Minibinder variants against a bacterial DUF4265 domain-containing protein

Target sequence: MVKSESHDGGLVKVMFRLSPDEWHGSAAETLWATPVGPDSYRLENTPFYAFGVSFQDVVVATSENSVFVFSGVFKHGGHSTYRIIVDPNRKDDFEEFWEPLHEKRCTYEAGPGGLLAVDVPPEANIRDVYGCLQAGEDAGVWGFEEGHCGHLVE

Starting binder sequence: GLSPRERQAVRLLEKIKEAGRRNGKPSRYTSLRFLELALRYLLEAGVDPEDFFAAIYDSFDEEDRERIRARAEGDPEFAEAVERARRR

The predicted pose of the binder on its target:
């Protein structure tokens, strides 16, 4: 049997099994990761659907049929994950409400239907970030959800 | 505007979010606005709003589902939607 689990570019894919009963209807999500130990992988994407993990978290995954499958978090990397869906009728307002998040070094990956996977780096003040997310929602520009808060909150 | 079916779907979404809300935070924060926008996207993609409602119902833990069922008893439209989700 030939293993085909890794890429010479140093990244591998890690599959997260999702509940098919979640709002998105997806059964799985695949993220890129850097191997960092025997069964440990540091995530290199922000998830669109998976909960409880963020960019730069180190996860445990096991090989199943030439696929690495997520089985738990080894160590959180201090990032947080939010998701935004931008109202299609308010696209012209997006940049105004996003700019404060950009200034706090948040980034996003764009998905279908106006869905954005938002990364919040450890150096950002999570209360200020949440306030910015709330402001966009209060203005009707977007709705948001929390995928994972890896920041310390007092 | 929204079609009658879309208005019903939004109405049901609002009811289930309100019925499942605890004092303080839910177990996983997802705003009502987020779900409304997700519903619009899913409807445009051909997803059945009853399946979407059922997925949200199933996302609550059992304690919250019991509370949702209790709240629905006085609301025939909501009760029908909850019963359909339970039979899935």
């Amino acid at each position: 049997m030939v293993k085909s689990e890794s890429h010479d570019g140093g990244l591998v894919k890690v599959m997260f099994r999702l509940s098919p009963d979640e709002w998105h209807g997806s059964a799985a999500e695949t993220l890129w990761a850097t191997p960092v130990g025997p069964d440990s992988y540091r995530l290199e994407n922000t998830p669109f659907y998976a909960f409880g993990v963020s960019f730069q978290d180190v996860v445990v995954a096991t090989s199943e049929n030439s696929v690495f499958v997520f089985s738990g978090v080894f160590k959180h990397g201090g990032h947080s994950t939010y998701r935004i869906i931008v109202d299609p009728n308010r696209k012209d307002d997006f940049e105004e409400f996003w700019e404060p998040l950009h200034e706090k070094r948040c980034t996003y990956e764009a998905g279908p239907g106006g869905l954005l996977a938002v990364d919040v780096p450890p150096e950002a003040n999570i209360r200020d970030v949440y306030g910015c997310l709330q402001a966009g929602e209060d203005a009707g520009v977007w709705g948001f959800e929390e995928g994972h808060c890896g920041h310390l909150v007092e | 505007g929204l079609s009658p079916r879309e208005r019903q779907a939004v109405r049901l979404l609002e009811k289930i979010k309100e019925a499942g809300r605890r004092n303080g935070k839910p177990s996983r924060y997802t705003s009502l606005r987020f779900l409304e926008l997700a519903l619009r996207y899913l409807l445009e993609a051909g997803v059945d709003p009853e399946d979407f409602f059922a997925a949200i119902y199933d996302s609550f833990d059992e304690e919250d589902r019991e509370r949702i069922r209790a709240r629905a008893e006085g609301d025939p439209e909501f009760a029908e939607a909850v019963e359909r989700a339970r039979r899935r």

Every structure and binding outcome here comes from prediction, and none has been measured.

1. Y29K/D58G gives a far better predicted binder than the starting design. In the binder loop before helix 2, K29 keeps the backbone hydrogen bond to target E146 and trades the tyrosine's packing against target F144 for a salt bridge with E146. On helix 3, D58G removes a negative charge lying near target D21. Both replacements plausibly suit an acidic surface, though their effects cannot be separated. The binder also shifts: its Q8 and R11 reach the target, while its F34 and A38 leave target W23. This variant becomes the parent.

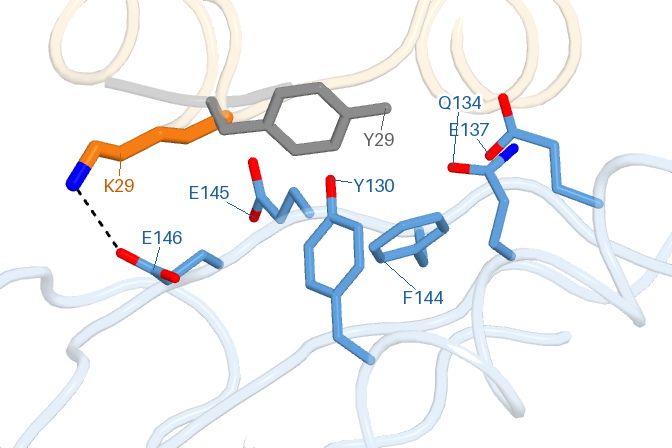
Y29K near target E137, F144, E145 and E146, with the old side chain in gray, the new one in orange and target residues in blue. Throughout, dashed lines are the polar contacts of just the one model drawn; the text goes by what most predictions agree on, which may be fewer bonds.

2. With L13E/E14K/F34H, predicted affinity decreases sharply, and the parent stays. No reliable placement emerges for the variant. In the parent, F34 on helix 2 sits among target R83, I85, L115 and G143 through E145, where a smaller, more polar histidine probably fits poorly. On binder helix 1, E14 rests against target L18, while L13 has no lasting target contact, although a charge there could disturb the fold. Any of the three may contribute.

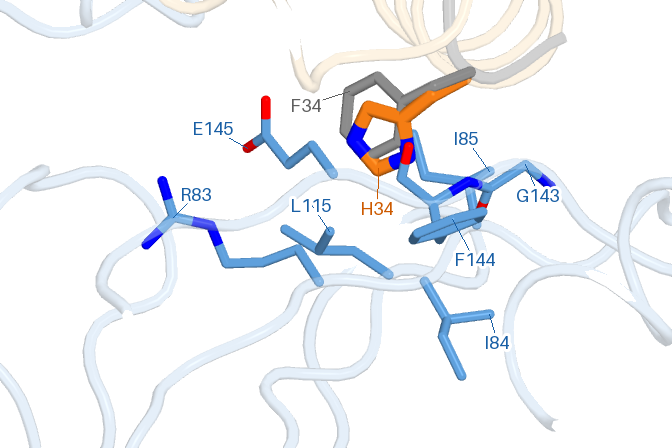
F34H among target R83, I85, L115, G143 and F144.

3. V10N/K15F ranks worse than the parent and is dropped. Binder K15, on helix 1, lies against target Y49 and F51 and pairs with E145, despite the nearby positive charge of target R83. F15 holds none of these contacts, and the binder moves. Binder V10 only grazes target S26 and N10 makes no regular contact, so the lost lysine interactions seem the likelier cause.

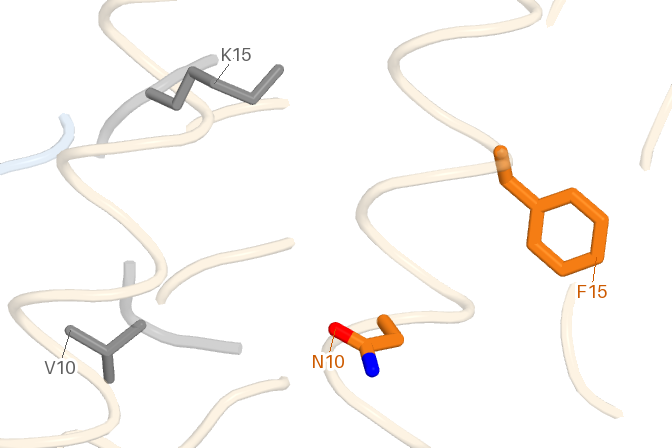
K15F and V10N, with the old binder laid onto the new pose and no target residue near enough to draw.

4. A19W/R33S is predicted to impair binding severely. The parent's R33, on helix 2, forms a salt bridge with target D87, hydrogen-bonds to the G140 backbone and lies along E137 and G143. The short serine retains only the E137 contact. On helix 1, binder A19 touches target F51, but W19 finds no consistent partner in the altered pose. Losing the arginine's reach and charge is a plausible cause, though the bulky tryptophan may also matter. Neither replacement is kept.

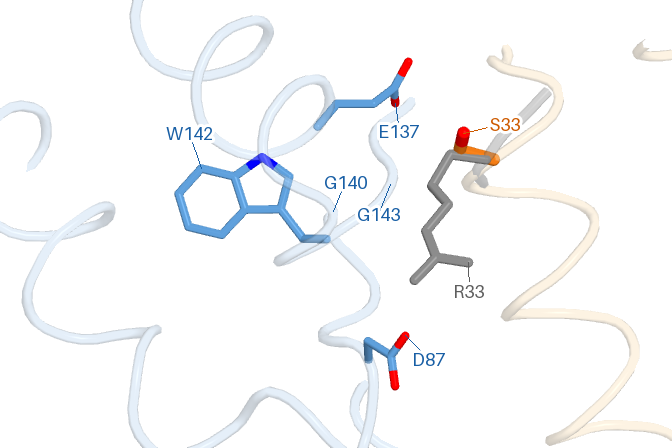
R33S beside target D87, E137, G140, W142 and G143.

5. V10K/F34L is a poorer predicted binder, so the parent stands. Binder L34 still meets target I85 and G143 through E145, and picks up W23 as the binder shifts, but it lacks the phenylalanine's contacts with R83 and L115. Leucine preserves hydrophobicity yet may fill this site less well than a flat ring. Binder K10 does not engage the target, and its share in the result is unknown.

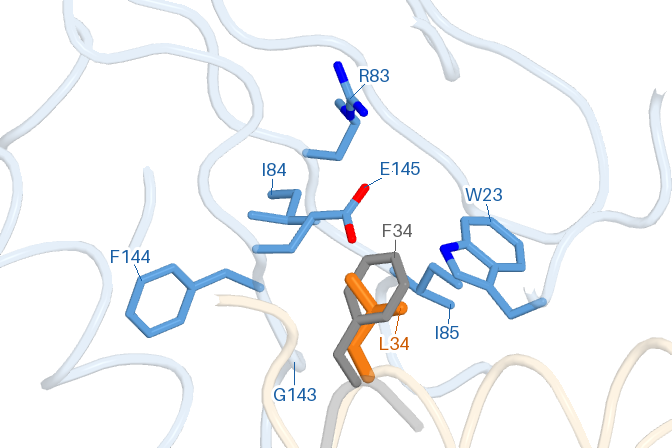
F34L among target W23, R83, I85, F144 and E145.

6. R22V/R33Q comes out far behind in the prediction and is set aside. Binder Q33 lies against target E137, W142 and G143 and hydrogen-bonds to the W142 backbone, but a neutral amide cannot replace the salt bridge to D87. Together with round 4, this suggests that the charge matters. The binder also moves, and V22 on helix 1 lacks the contact that R22 makes with target F51, so the loss may be shared.

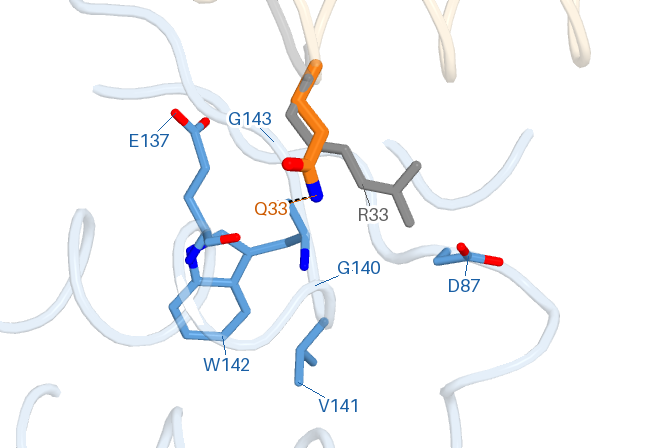
R33Q with target D87, E137 and G140 through G143.

7. R33F on its own ranks far worse, leaving the parent in place. The variant cannot be positioned on the target with confidence. Phenylalanine offers bulk, but neither a charge for target D87 nor a side-chain hydrogen bond for the G140 backbone. This round isolates binder position 33 and supports the inference that its site needs a long, positively charged hydrogen-bond donor.

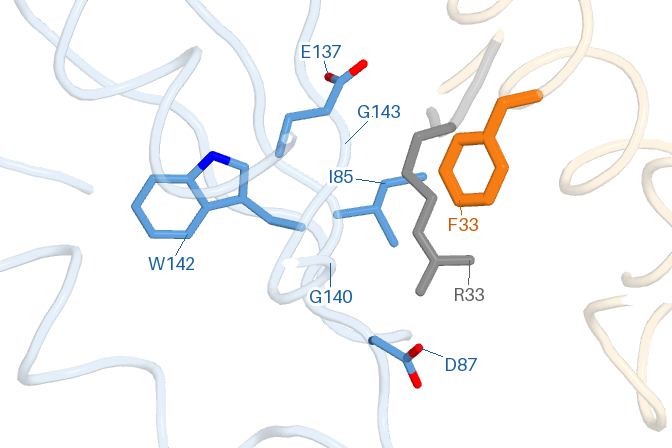
R33F laid onto the parent's pose, near target I85, D87, E137, G140 and W142.

8. Predicted affinity increases with F52A/A55S, which becomes the parent. Neither helix 3 position holds a regular target contact beforehand; afterward S55 rests against target W23, while A52 remains out of contact. The binder resettles, bringing its F34 and L35 onto W23 and giving up the Q8 and R11 contacts gained in round 1. Fuller packing around the tryptophan may explain the gain, but neither replacement can be credited alone. Similar shifts accompany the losses in rounds 3 to 6, so the movement itself is not enough.

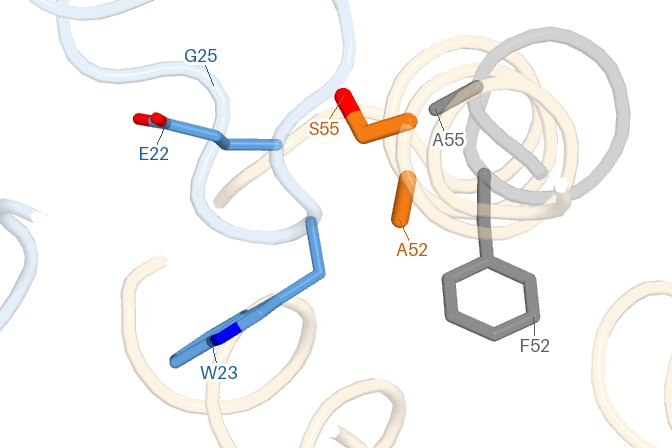
A55S and F52A with target E22, W23 and G25.

9. S31K/R33I makes a much poorer predicted binder and is not carried forward. No trustworthy bound arrangement results. In the parent, loop residue S31 hydrogen-bonds to target E137 and to the F144 backbone, a close fit that a long lysine probably cannot reproduce. Isoleucine at binder position 33 cannot form the salt bridge with target D87. Given round 7, that replacement could suffice, leaving the cost of S31K uncertain.

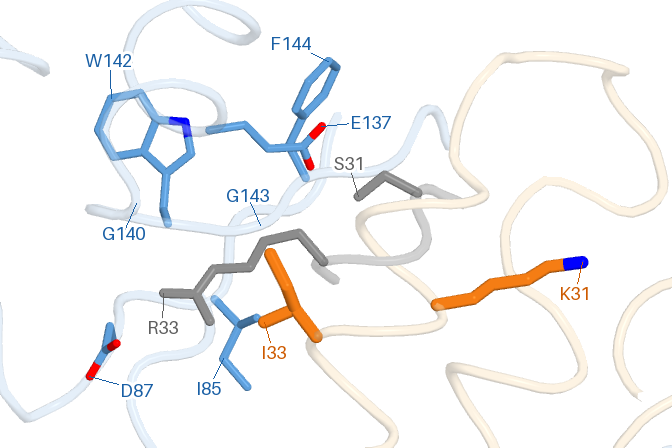
R33I and S31K near target D87, E137, G140 and F144.

10. F78L is predicted to improve binding and joins the parent. The position is on binder helix 5, where neither phenylalanine nor leucine makes a persistent target contact. The contacts do not explain the gain; an effect on the binder's own packing is possible.

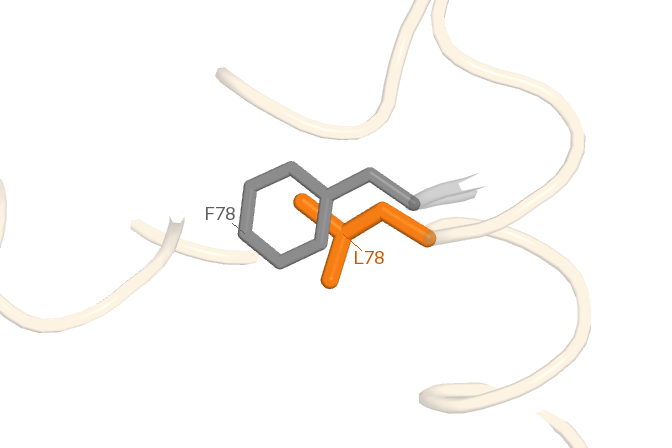
F78L, with no target residue close enough to draw.

11. For K29R/A38L, predicted affinity decreases steeply, and the parent is retained. Binder R29 keeps the backbone hydrogen bond to target E146 and touches F51, but the E146 salt bridge disappears despite the conserved charge. On helix 2, L38 meets target I85 where A38 meets W23. Binder S59 also loses its contacts with target D21 and W23, although S55 gains a hydrogen bond to the W23 backbone. The missing salt bridge, crowding by the larger leucine, or both could be responsible.

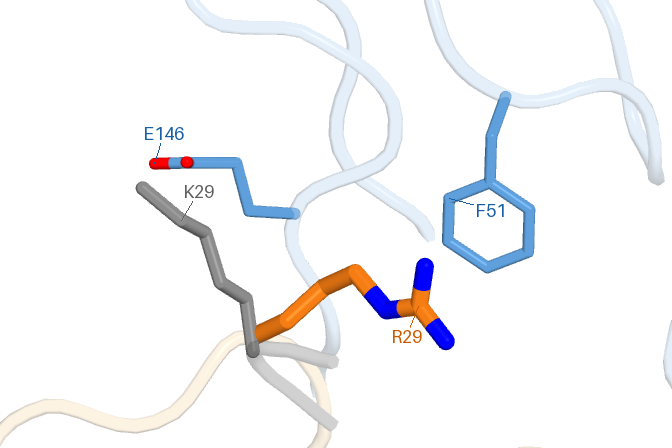
K29R beside target F51 and E146.

12. S3T ranks about level with the parent and is not adopted in this round. Neither serine nor threonine in the binder's N-terminal loop engages the target, consistent with a conservative replacement having little effect.

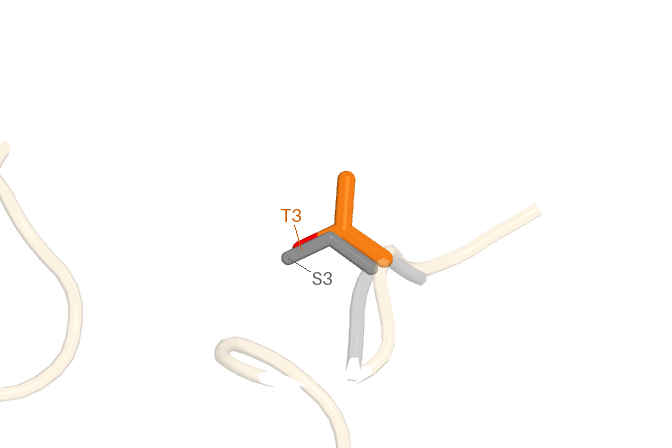
S3T, with no target residue within drawing distance.

13. R71F comes out behind in the prediction, so the parent keeps R71. This helix 4 position has no stable target contact with either side chain, and the interface offers no explanation. Exchanging a charged residue for an aromatic one might affect the binder itself.

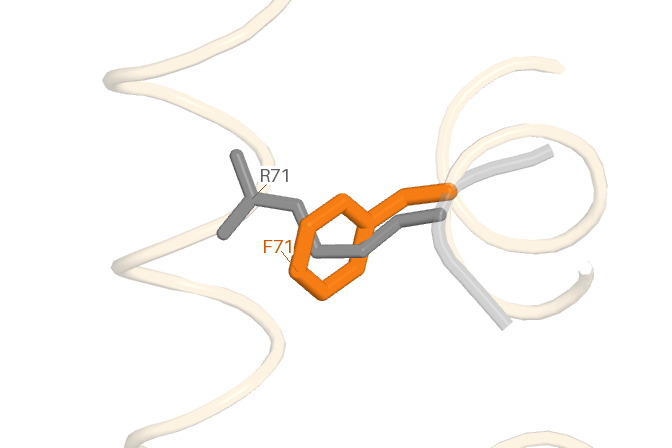
R71F, with the old binder laid onto the new pose and no target residue close enough to show.

14. F34I/Y41F/R88F is predicted to impair binding greatly and is discarded. Binder I34 keeps target I85 and G143 through E145 but loses W23, R83 and I84. As with leucine in round 5, an aliphatic side chain seems to cover this site less fully. Further along helix 2, F41 preserves the tyrosine's packing but lacks its hydrogen bond to target Y49. The binder's terminal F88 merely brushes target D21. Position 34 is the leading suspect, though it is not isolated.

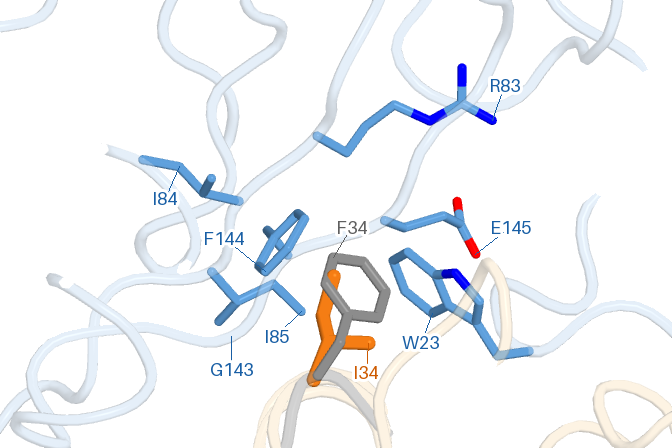
F34I among target W23, R83, I84, I85 and F144.

15. S55G/R71F leaves predicted affinity essentially unchanged, and the parent stays. Binder G55 exchanges the serine's packing against target W23 for a backbone-to-backbone hydrogen bond, and binder S59 also bonds to the W23 backbone. Target L115 passes from binder Y41 to F34, and Y41 loses its bond to target Y49. Binder F71 remains out of contact. Since R71F alone ranks worse, S55G may be offsetting it.

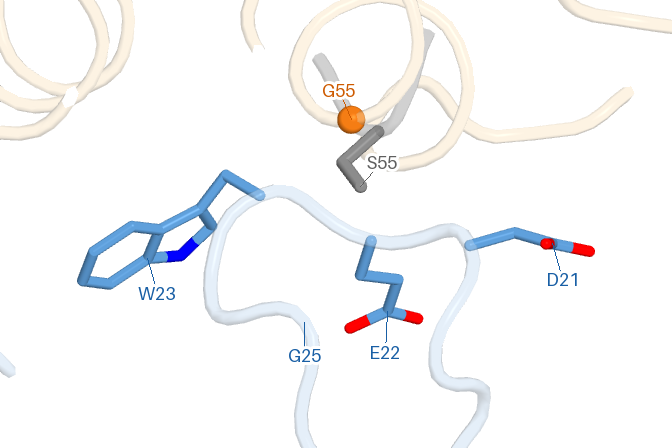
S55G near target D21, E22, W23 and G25.

16. S3T/G20F/S55G comes out ahead in the prediction, and all three replacements are kept. Binder G55 and S59 again hydrogen-bond to the target W23 backbone, perhaps because glycine lets helix 3 approach closely. Binder R28 gains a salt bridge with target E145 and binder F34 reaches L115, while binder Y41 loses target W23, Y49 and L115. Neither T3 nor F20, on helix 1, has a lasting target contact. Rounds 12 and 15 point toward S55G as a contributor, but an indirect effect of G20F remains possible.

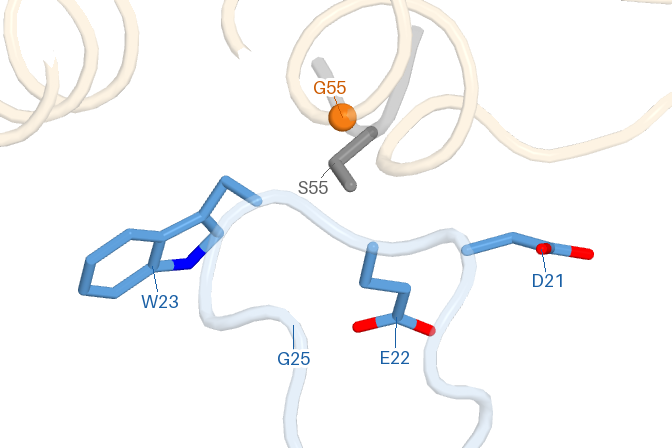
S55G alongside target D21, E22, W23 and G25.

The round 16 variant is the best overall. It carries S3T/G20F/Y29K/F52A/A55G/D58G/F78L, has a confidently modelled interface and is a far better predicted binder than the start.

Final binder sequence: GLTPRERQAVRLLEKIKEAFRRNGKPSRKTSLRFLELALRYLLEAGVDPEDAFAGIYGSFDEEDRERIRARAEGDPELAEAVERARRR

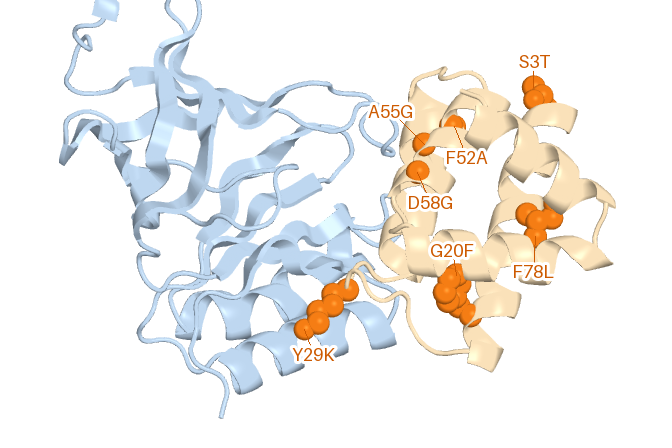
The whole final complex, with the target in pale blue, the binder in pale orange and side chains that differ from the start as orange spheres.

The predictions favor a binder that meets this target's acidic residues with well-placed positive charges: binder R28 with target E22 and E145, K29 with E146, and R33 with D87. The evidence is firmest for R33, since every variant lacking it ranks far worse, including a single replacement. Between these charges, the small hydroxyl-bearing T30 and S31 hydrogen-bond to target E145, E137 and the F144 backbone.

For hydrophobic packing, the predictions favor phenylalanine at binder position 34, spanning target W23, R83 through I85, L115 and G143 through E145. Binder L37 and Y41 extend that surface, while A38 and L42 rest against target W23. On helix 3, glycine appears to suit position 55, where it joins S59 in bonding to the W23 backbone.

The predictions argue against neutral residues at binder position 33 and, less directly, against histidine or aliphatic residues at 34, an acid at 58 near target D21, and the K29R/A38L combination. Positions without target contacts also count, with leucine favored over phenylalanine at 78 and arginine over phenylalanine at 71.